# Side chains at the interface of an esterase and a minibinder

The target is an esterase from Bacillota, possibly a single domain of the full protein. Its binding site combines an exposed strand, neighbouring helices and the surrounding loops. Everything said here about structure and binding comes from computational prediction rather than measurement.

Target sequence: MFIYKHEVQYYETDRMGITHHSNYVRWMEEARTLFLREIGWPYERIEEEGIISPVTSLSCEYKATSTFADEISIEITVKGVKSARLSFEYRMLNQDGTIVCTAVSEHSFMSKEGKFVNLKRDYPIFFDLLKEQSELK

Starting minibinder, 83 residues: FDPRDLLDVILDLLDDALEEYRRRYGGYPIRVPVRVEFYEDGDDLYVGVTVTVEPSPDDPRYRYARPGLYRVVRYARFRVPRR

Predicted complex (target, then binder):
């Protein structure tokens, strides 16, 4: 499990002081970016290999609000990896341990020309690393 | 094709759908499924994005609601040029 800690900023809140919902999705992307860097496959390396990894589904459950100066712990794990798909789970907790959001995202892999990539076949080292991550808790 | 452009589309649809949902039905907990579909048509790649905002299935306030009655859906489709 990898944890990204984020402090809610003024610009992330609306006039009522409530964190705008879109920011939770941005934090998911930030968590993925940091996680992939941590395991040695940052997005710049993935792109250098000639592939991109677009999101193909996302499901968020917004359970509670957050506000300026809240410290949000974004827990990200690899939910699973298949030949052409990578899934993440997210839990987002405030400083009090309250779950404010949970989410799942699913990603495919494509060449820059828009053709789907089989990760297991074409990038087995990266695939095996992701599979190893999915087996950790 | 830049995955960052896809995220911007998702976020725009999400903001629009959530604003309407909040105005019509209220607050938490809510569930927001997003689906992204890729379609080839000749030399063109198209991307369709669907954002749905609905009550959480575990929310007791909507226990007797008909499925789909309290949802807001937004859709966008755009072409990704190939070279």
């Amino acid at each position: 499990m990898f944890i990204y800690k984020h402090e809610v900023q003024y610009y992330e809140t609306d006039r009522m002081g409530i964190t705008h919902h879109s920011n939770y999705v941005r934090w998911m992307e930030e968590a993925r970016t940091l996680f992939l860097r941590e395991i040695g496959w940052p997005y710049e390396r993935i792109e250098e290999e000639g592939i991109i990894s677009p999101v193909t589904s996302l499901s968020c459950e917004y359970k509670a609000t957050s506000t300026f100066a809240d410290e949000i712990s974004i827990e990200i794990t690899v939910k699973g990896v298949k030949s052409a798909r990578l899934s993440f789970e997210y839990r987002m907790l405030n400083q009090d341990g309250t779950i404010v959001c949970t989410a799942v995202s699913e990603h495919s892999f494509m060449s820059k020309e828009g053709k789907f990539v089989n990760l297991k076949r074409d990038y087995p080292i990266f695939f095996d690393l992701l599979k190893e991550q999915s087996e950790l808790k | 094709f830049d995955p960052r452009d896809l995220l911007d589309v998702i976020l725009d649809l999400l903001d629009d759908a959530l604003e309407e949902y909040r105005r019509r039905y209220g607050g938490y907990p809510i569930r927001v499924p997003v689906r992204v579909e890729f379609y080839e048509d000749g030399d063109d790649l198209y991307v369709g994005v669907t954002v749905t905002v609905e009550p959480s299935p575990d929310d007791p306030r909507y226990r007797y609601a008909r499925p789909g009655l309290y949802r807001v859906v937004r859709y966008a489709r755009f072409r990704v040029p190939r070279r």

The binder's first strand pairs with the target strand running from Thr56 to Tyr62, while its first helix rests against the target's His21, Ser22, Val25 and Arg26. Each step makes one change to the best design so far.

## Step 1: Val34Arg

Which binds more strongly, Val34Arg or the starting design?

Prediction: The starting design, by a wide margin. The binder's Val34 lies in the paired strand, where it hydrogen-bonds backbone to backbone with the target's Leu58 and packs against that residue. With arginine, no reliable complex emerges. A long, charged side chain probably fits poorly in this nonpolar spot, so valine stays.

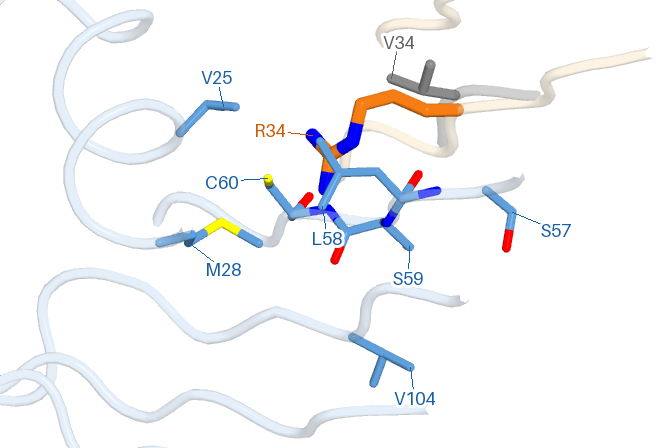
Val34Arg overlaid on the earlier pose near the target's Val25, Leu58 and Cys60, with the old side chain gray, the new one orange and target residues blue. Here and below, any dashes link polar atoms that lie close in one sampled model; a bond that most other predictions lack is treated as absent in the text.

## Step 2: Tyr28Val

Does Tyr28Val make a better binder or a worse one?

Prediction: A better one. In the loop leading into the binder's strand, tyrosine hydrogen-bonds to the target's His21 and touches His21, Tyr62, Ala64 and Thr65. Valine gives up His21 but keeps the others and adds Lys63. The binder's Arg31 also meets the target's Glu61, which loses its hydrogen bond to the binder's Ser56. A compact side chain may seat the loop more comfortably, and Val28 is carried forward.

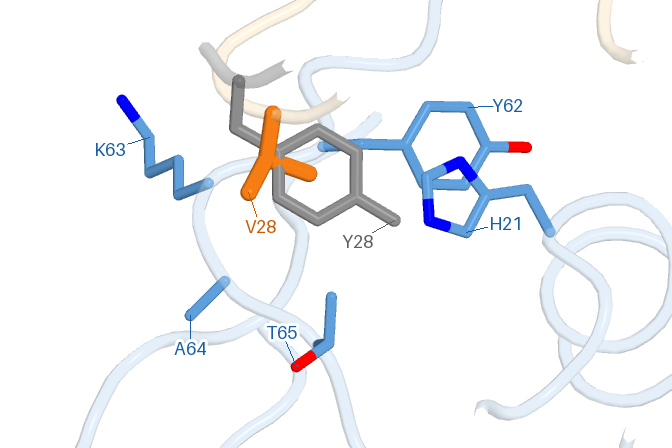
Tyr28Val beside the target's His21 and Tyr62 through Thr65.

## Step 3: Val34Asn

Where does Val34Asn land relative to the best design so far?

Prediction: Far below it. Valine's pairing and packing with the target's Leu58 again give way to an uncertain pose. Asparagine is neutral and much nearer valine's size, so charge and length cannot explain both results here. More likely the position needs a nonpolar side chain that favors a strand, and valine is kept.

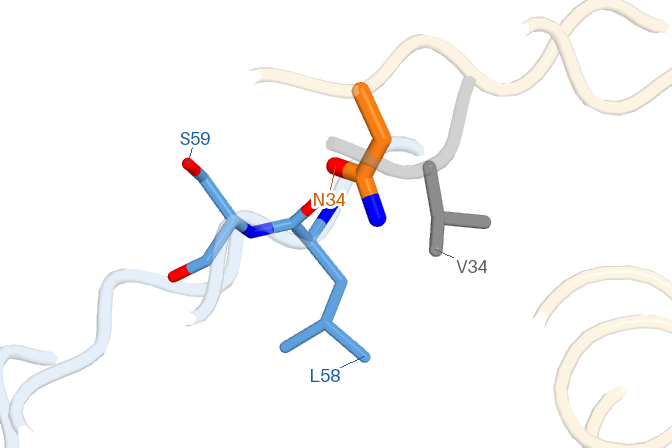
Val34Asn overlaid on the earlier pose, with the target's Leu58 and Ser59.

## Step 4: Val36Tyr

Is Val36Tyr likely to make the binder stickier?

Prediction: No, likely much less sticky. Further along the binder's strand, Val36 pairs with the backbone of the target's Thr56 and nestles against Val55 and Thr56. The tyrosine variant cannot be placed with confidence. Tyrosine is generally comfortable in strands, so its bulk is the likelier problem. The change is dropped.

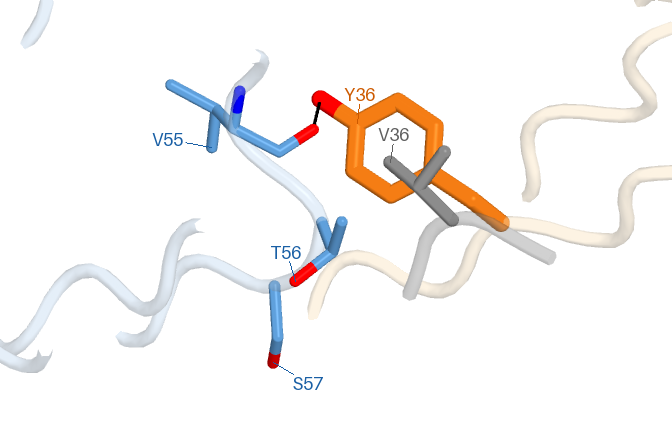
Val36Tyr next to the target's Val55, Thr56 and Ser57.

## Step 5: Ile30Val

Should Ile30Val go into an affinity-maturation round?

Prediction: It is optional, since binding seems unaffected. At the start of the binder's strand, either residue packs against the target's Tyr62 and hydrogen-bonds to its backbone. In the binder's helix, Leu14 gains the target's His21 while Leu7 loses Glu29. Both side chains are nonpolar and beta-branched, and the extra carbon appears dispensable. Isoleucine remains.

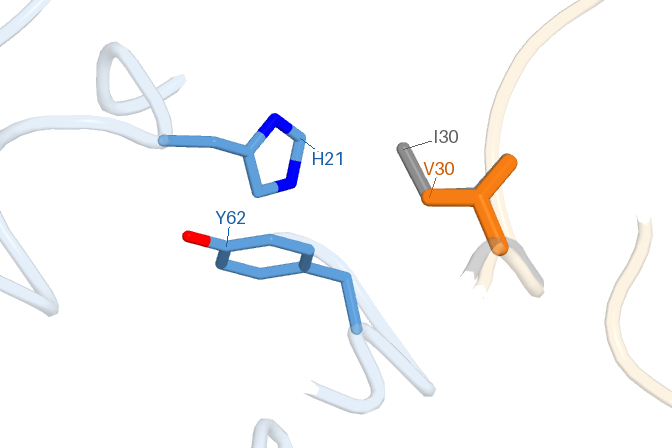
Ile30Val with the target's His21 and Tyr62.

## Step 6: Leu6Ala

Which binds more strongly, Leu6Ala or the best design so far?

Prediction: Neither; they look equivalent. Leu6, early in the binder's helix, leans on the target's Val55, whereas alanine makes no lasting contact. The binder's Pro3 meanwhile picks up the target's Pro54. Either this compensates or the leucine contact matters little. With no gain, the change is set aside.

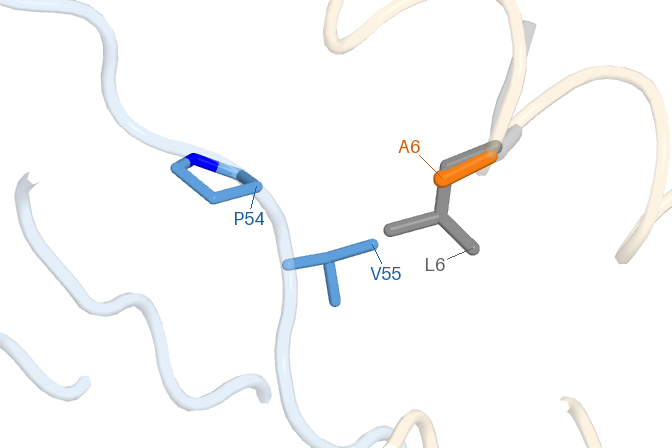
Leu6Ala near the target's Pro54 and Val55.

## Step 7: Arg4His

Does Arg4His improve the binder or weaken it?

Prediction: Neither; it stays comparable. This helix residue only grazes the target, at Glu47 as arginine and at Glu29 as histidine. Elsewhere, the binder's Arg82 gains a hydrogen bond to the backbone of the target's Glu113, and its Val28 loses Lys63. Such glancing contact plausibly leaves little at stake, and arginine stays.

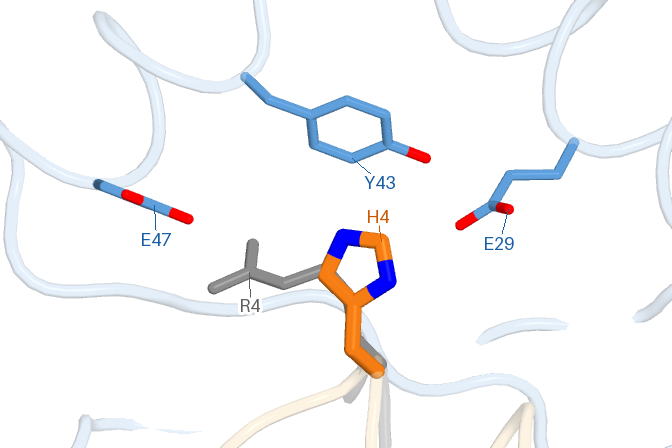
Arg4His among the target's Glu29, Tyr43 and Glu47.

## Step 8: Pro29Leu

Where does Pro29Leu fall against the best design so far?

Prediction: Above it. Just before the binder's strand, proline merely brushes the target's Tyr62 and Lys63, while leucine packs against Lys63, whose long stem offers nonpolar surface. The binder's Val28 trades Tyr62, Lys63 and Ala64 for packing and a backbone hydrogen bond with the target's His21. The new packing and a freer backbone may both help, even though the binder's Asp58 approaches the like-charged Glu61 of the target. Leu29 is carried forward.

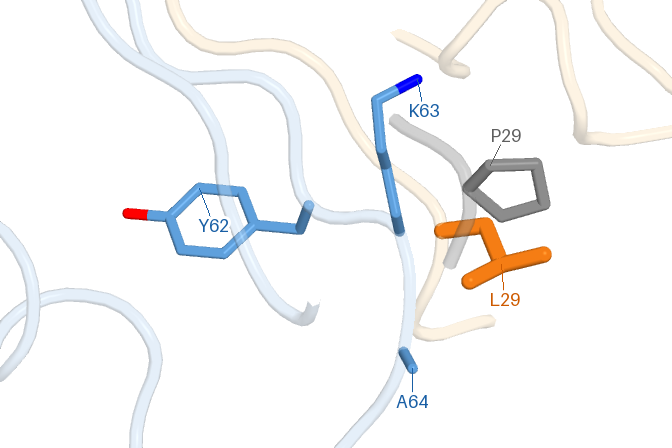
Pro29Leu alongside the target's Tyr62, Lys63 and Ala64.

## Step 9: Phe1Pro

Would Phe1Pro help the binder stick to the target?

Prediction: No, it is likely to stick far less well. The binder's first residue touches the target's Ile52 and Pro54 in the starting design, but has no stable contact in the best design so far. Even so, proline leaves the complex without a dependable pose. The contacts do not explain this result. Phenylalanine is retained.

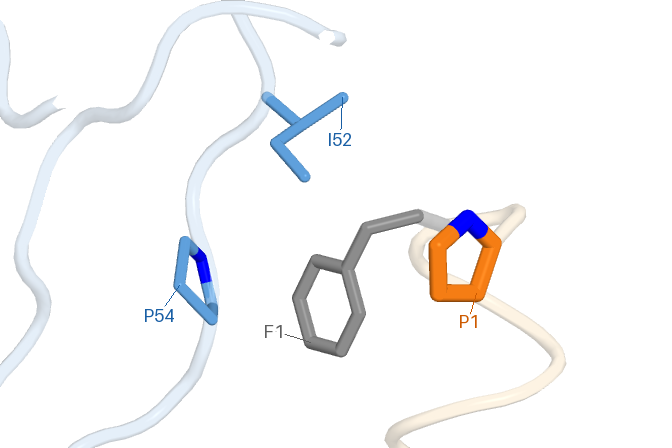
Phe1Pro near the target's Ile52 and Pro54.

## Step 10: Leu29Asp

Does Leu29Asp belong in an affinity-maturation round?

Prediction: No; it seems to undermine binding severely. Leucine packs against the target's Lys63, but aspartate only skims Tyr62 and Lys63, forming no salt bridge. The binder's Val28 loses the target's His21 and Thr65, although its Val36 gains Val55. Given the milder deficit with proline, this loop position seems to prefer nonpolar surface to a short, charged group. Leucine stays.

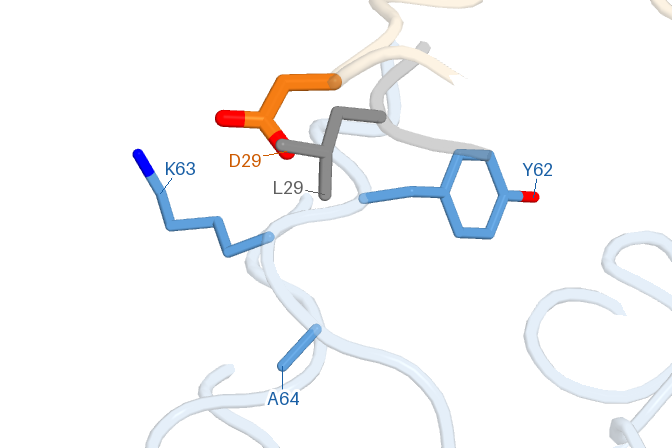
Leu29Asp with the target's Tyr62, Lys63 and Ala64.

## Step 11: Arg83Pro

Which holds the target more strongly, Arg83Pro or the best design so far?

Prediction: They look about equal. At the binder's C-terminus, arginine hardly reaches the target's Glu113, while proline rests against it. The binder's Ser56 also regains its hydrogen bond to the target's Glu61. Contacts from a presumably mobile chain end may be worth little, and the change is not adopted.

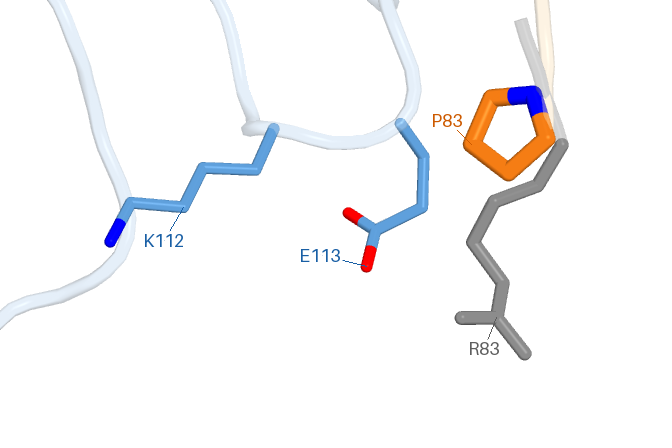
Arg83Pro beside the target's Lys112 and Glu113.

## Step 12: Val32Pro

Is the binder better or worse with Val32Pro?

Prediction: Much worse. Within the paired strand, Val32 hydrogen-bonds to the backbone of the target's Cys60 and packs against Tyr62. The proline variant yields no convincing complex. Proline lacks an amide hydrogen and constrains the backbone, so it probably disrupts strand pairing. Valine is kept.

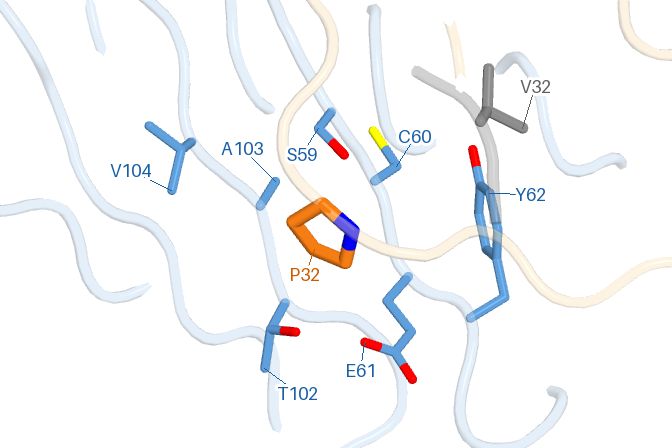
Val32Pro overlaid on the earlier pose, with the target's Ser59 through Tyr62 and Thr102 through Val104.

## Step 13: Leu11Val

Where does Leu11Val stand relative to the best design so far?

Prediction: Above it. Both residues pack from the binder's helix against the target's Ser22, Val25 and Arg26, and the differences appear around them. The binder's Leu7 reaches the target's Val25, its Asp8 forms a salt bridge with Arg26, and its Asp15 hydrogen-bonds to His20. A shorter side chain may let the helix settle closer, bringing these neighbours into play. Val11 is carried forward.

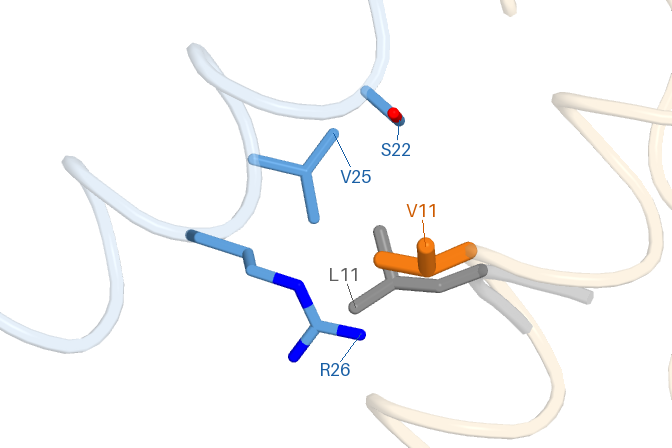
Leu11Val facing the target's Ser22, Val25 and Arg26.

## Step 14: Leu14Lys

Is Leu14Lys likely to tighten the binder's grip?

Prediction: No, it is likely to loosen it greatly. The binder's Leu14, a helical turn beyond Val11, packs against the target's Ser22. With lysine, the binding arrangement becomes uncertain. Placing a charge between the packed helices could cost it the surrounding water without supplying a partner. Leucine remains.

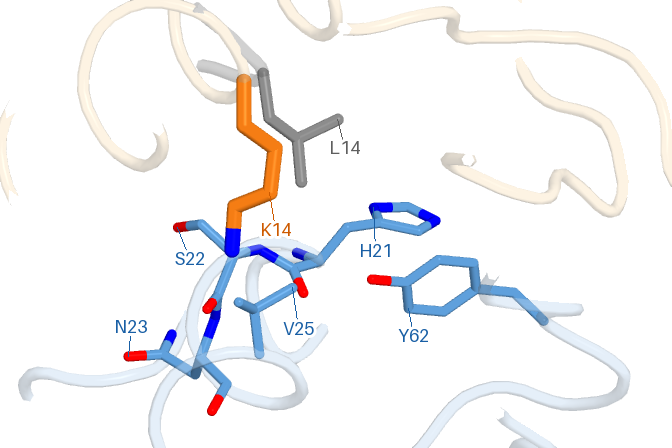
Leu14Lys overlaid on the earlier pose near the target's His21, Ser22, Val25 and Tyr62.

## Step 15: Leu7Phe

Should Leu7Phe be taken into affinity maturation?

Prediction: No; it seems to weaken binding. From the binder's helix, leucine touches the target's Val25 and Glu29, and phenylalanine adds Arg32 and Val55. However, the binder's Asp8 loses its salt bridge to the target's Arg26, which Asp15 takes over while losing its packing on His20. Other contacts shift along the binder too. The ring may nudge the helix out of its preferred seat despite touching more residues, so leucine stays.

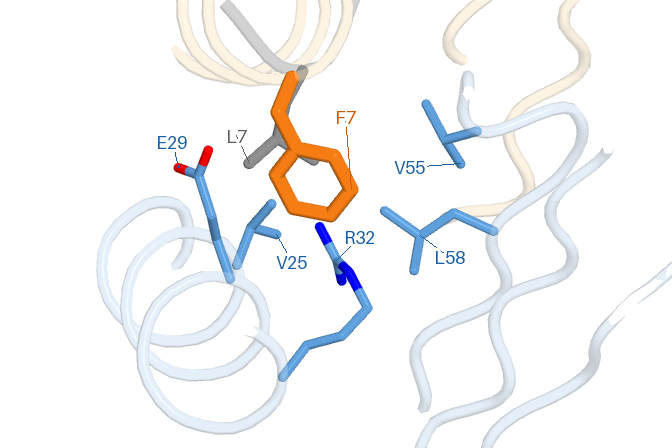
Leu7Phe among the target's Val25, Glu29, Arg32, Val55 and Leu58.

## Step 16: Val28Ala

Which binds more strongly, Val28Ala or the best design so far?

Prediction: The best design so far. In the binder's loop, Val28 packs against the target's His21 and Thr65 and makes a backbone hydrogen bond to His21. Alanine only brushes His21 and Tyr62. Together with step 2, this suggests an intermediate size is best, with tyrosine too large and alanine too small. Valine is kept.

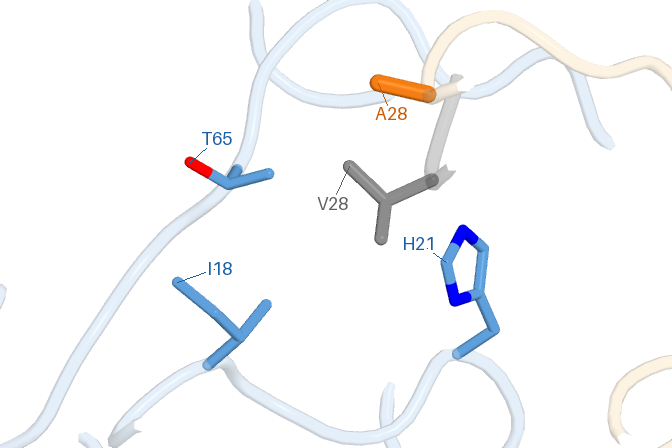
Val28Ala near the target's Ile18, His21 and Thr65.

## Step 17: Phe38His

Does Phe38His make a stronger binder or a weaker one?

Prediction: A far weaker one. At the far end of the binder's strand contacts, Phe38 lies against the target's nonpolar Pro54, Met110 and Phe116. Histidine leaves that patch and only grazes Val55 and Thr56. The binder's Arg4 also loses the target's Ile52, and its Val28 loses His21. A smaller, more polar ring appears to anchor the strand poorly, and the change is dropped.

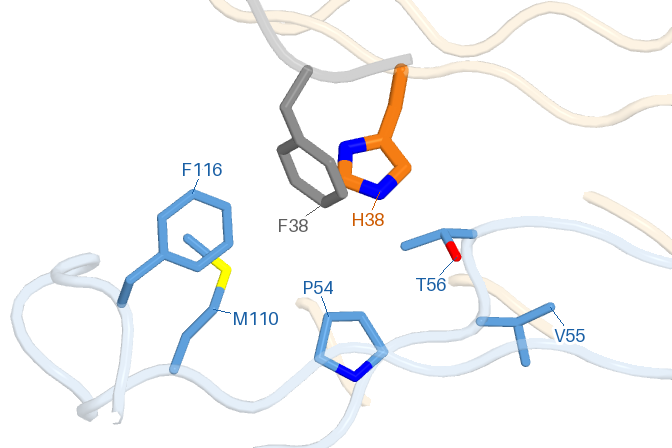
Phe38His with the target's Pro54, Val55, Thr56, Met110 and Phe116.

## The resulting design

The best design overall comes from step 13 and combines Tyr28Val, Pro29Leu and Leu11Val. It is predicted to bind far better than the starting design, and its interface is modelled with confidence.

Final sequence: FDPRDLLDVIVDLLDDALEEYRRRYGGVLIRVPVRVEFYEDGDDLYVGVTVTVEPSPDDPRYRYARPGLYRVVRYARFRVPRR

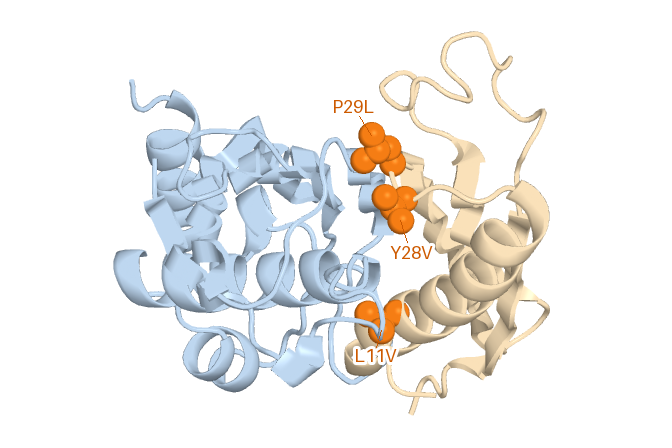
The final complex, with the target pale blue, the binder pale orange and the side chains that differ from the start as orange spheres.

## What this target wants from a binder

The predictions favor an unbroken strand in which binder positions 30, 32, 34 and 36 pair with the target's Tyr62, Cys60, Leu58 and Thr56. Compact, nonpolar, beta-branched side chains suit them, with isoleucine or valine equally acceptable at 30. Position 38 favors phenylalanine against the target's Pro54, Met110 and Phe116, and the entry loop does best with valine at 28 and leucine at 29.

On the binder's helix, the predictions favor leucine at 7 and 14 around a smaller valine at 11. In the final model, this nonpolar face is bordered by polar contacts, including binder Asp8 with target Arg26 and binder Asp15 with target His20 and Ser22. Binder positions 4, 6 and 83 tolerate the changes tried.

The predictions argue against proline at 1 or 32, charged or polar replacements at 14, 29, 34 and 38, aromatic bulk at 7, 28 and 36, and trimming 28 to alanine. Above all, they favor side chains sized to let the helix, loop and strand sit against the target together.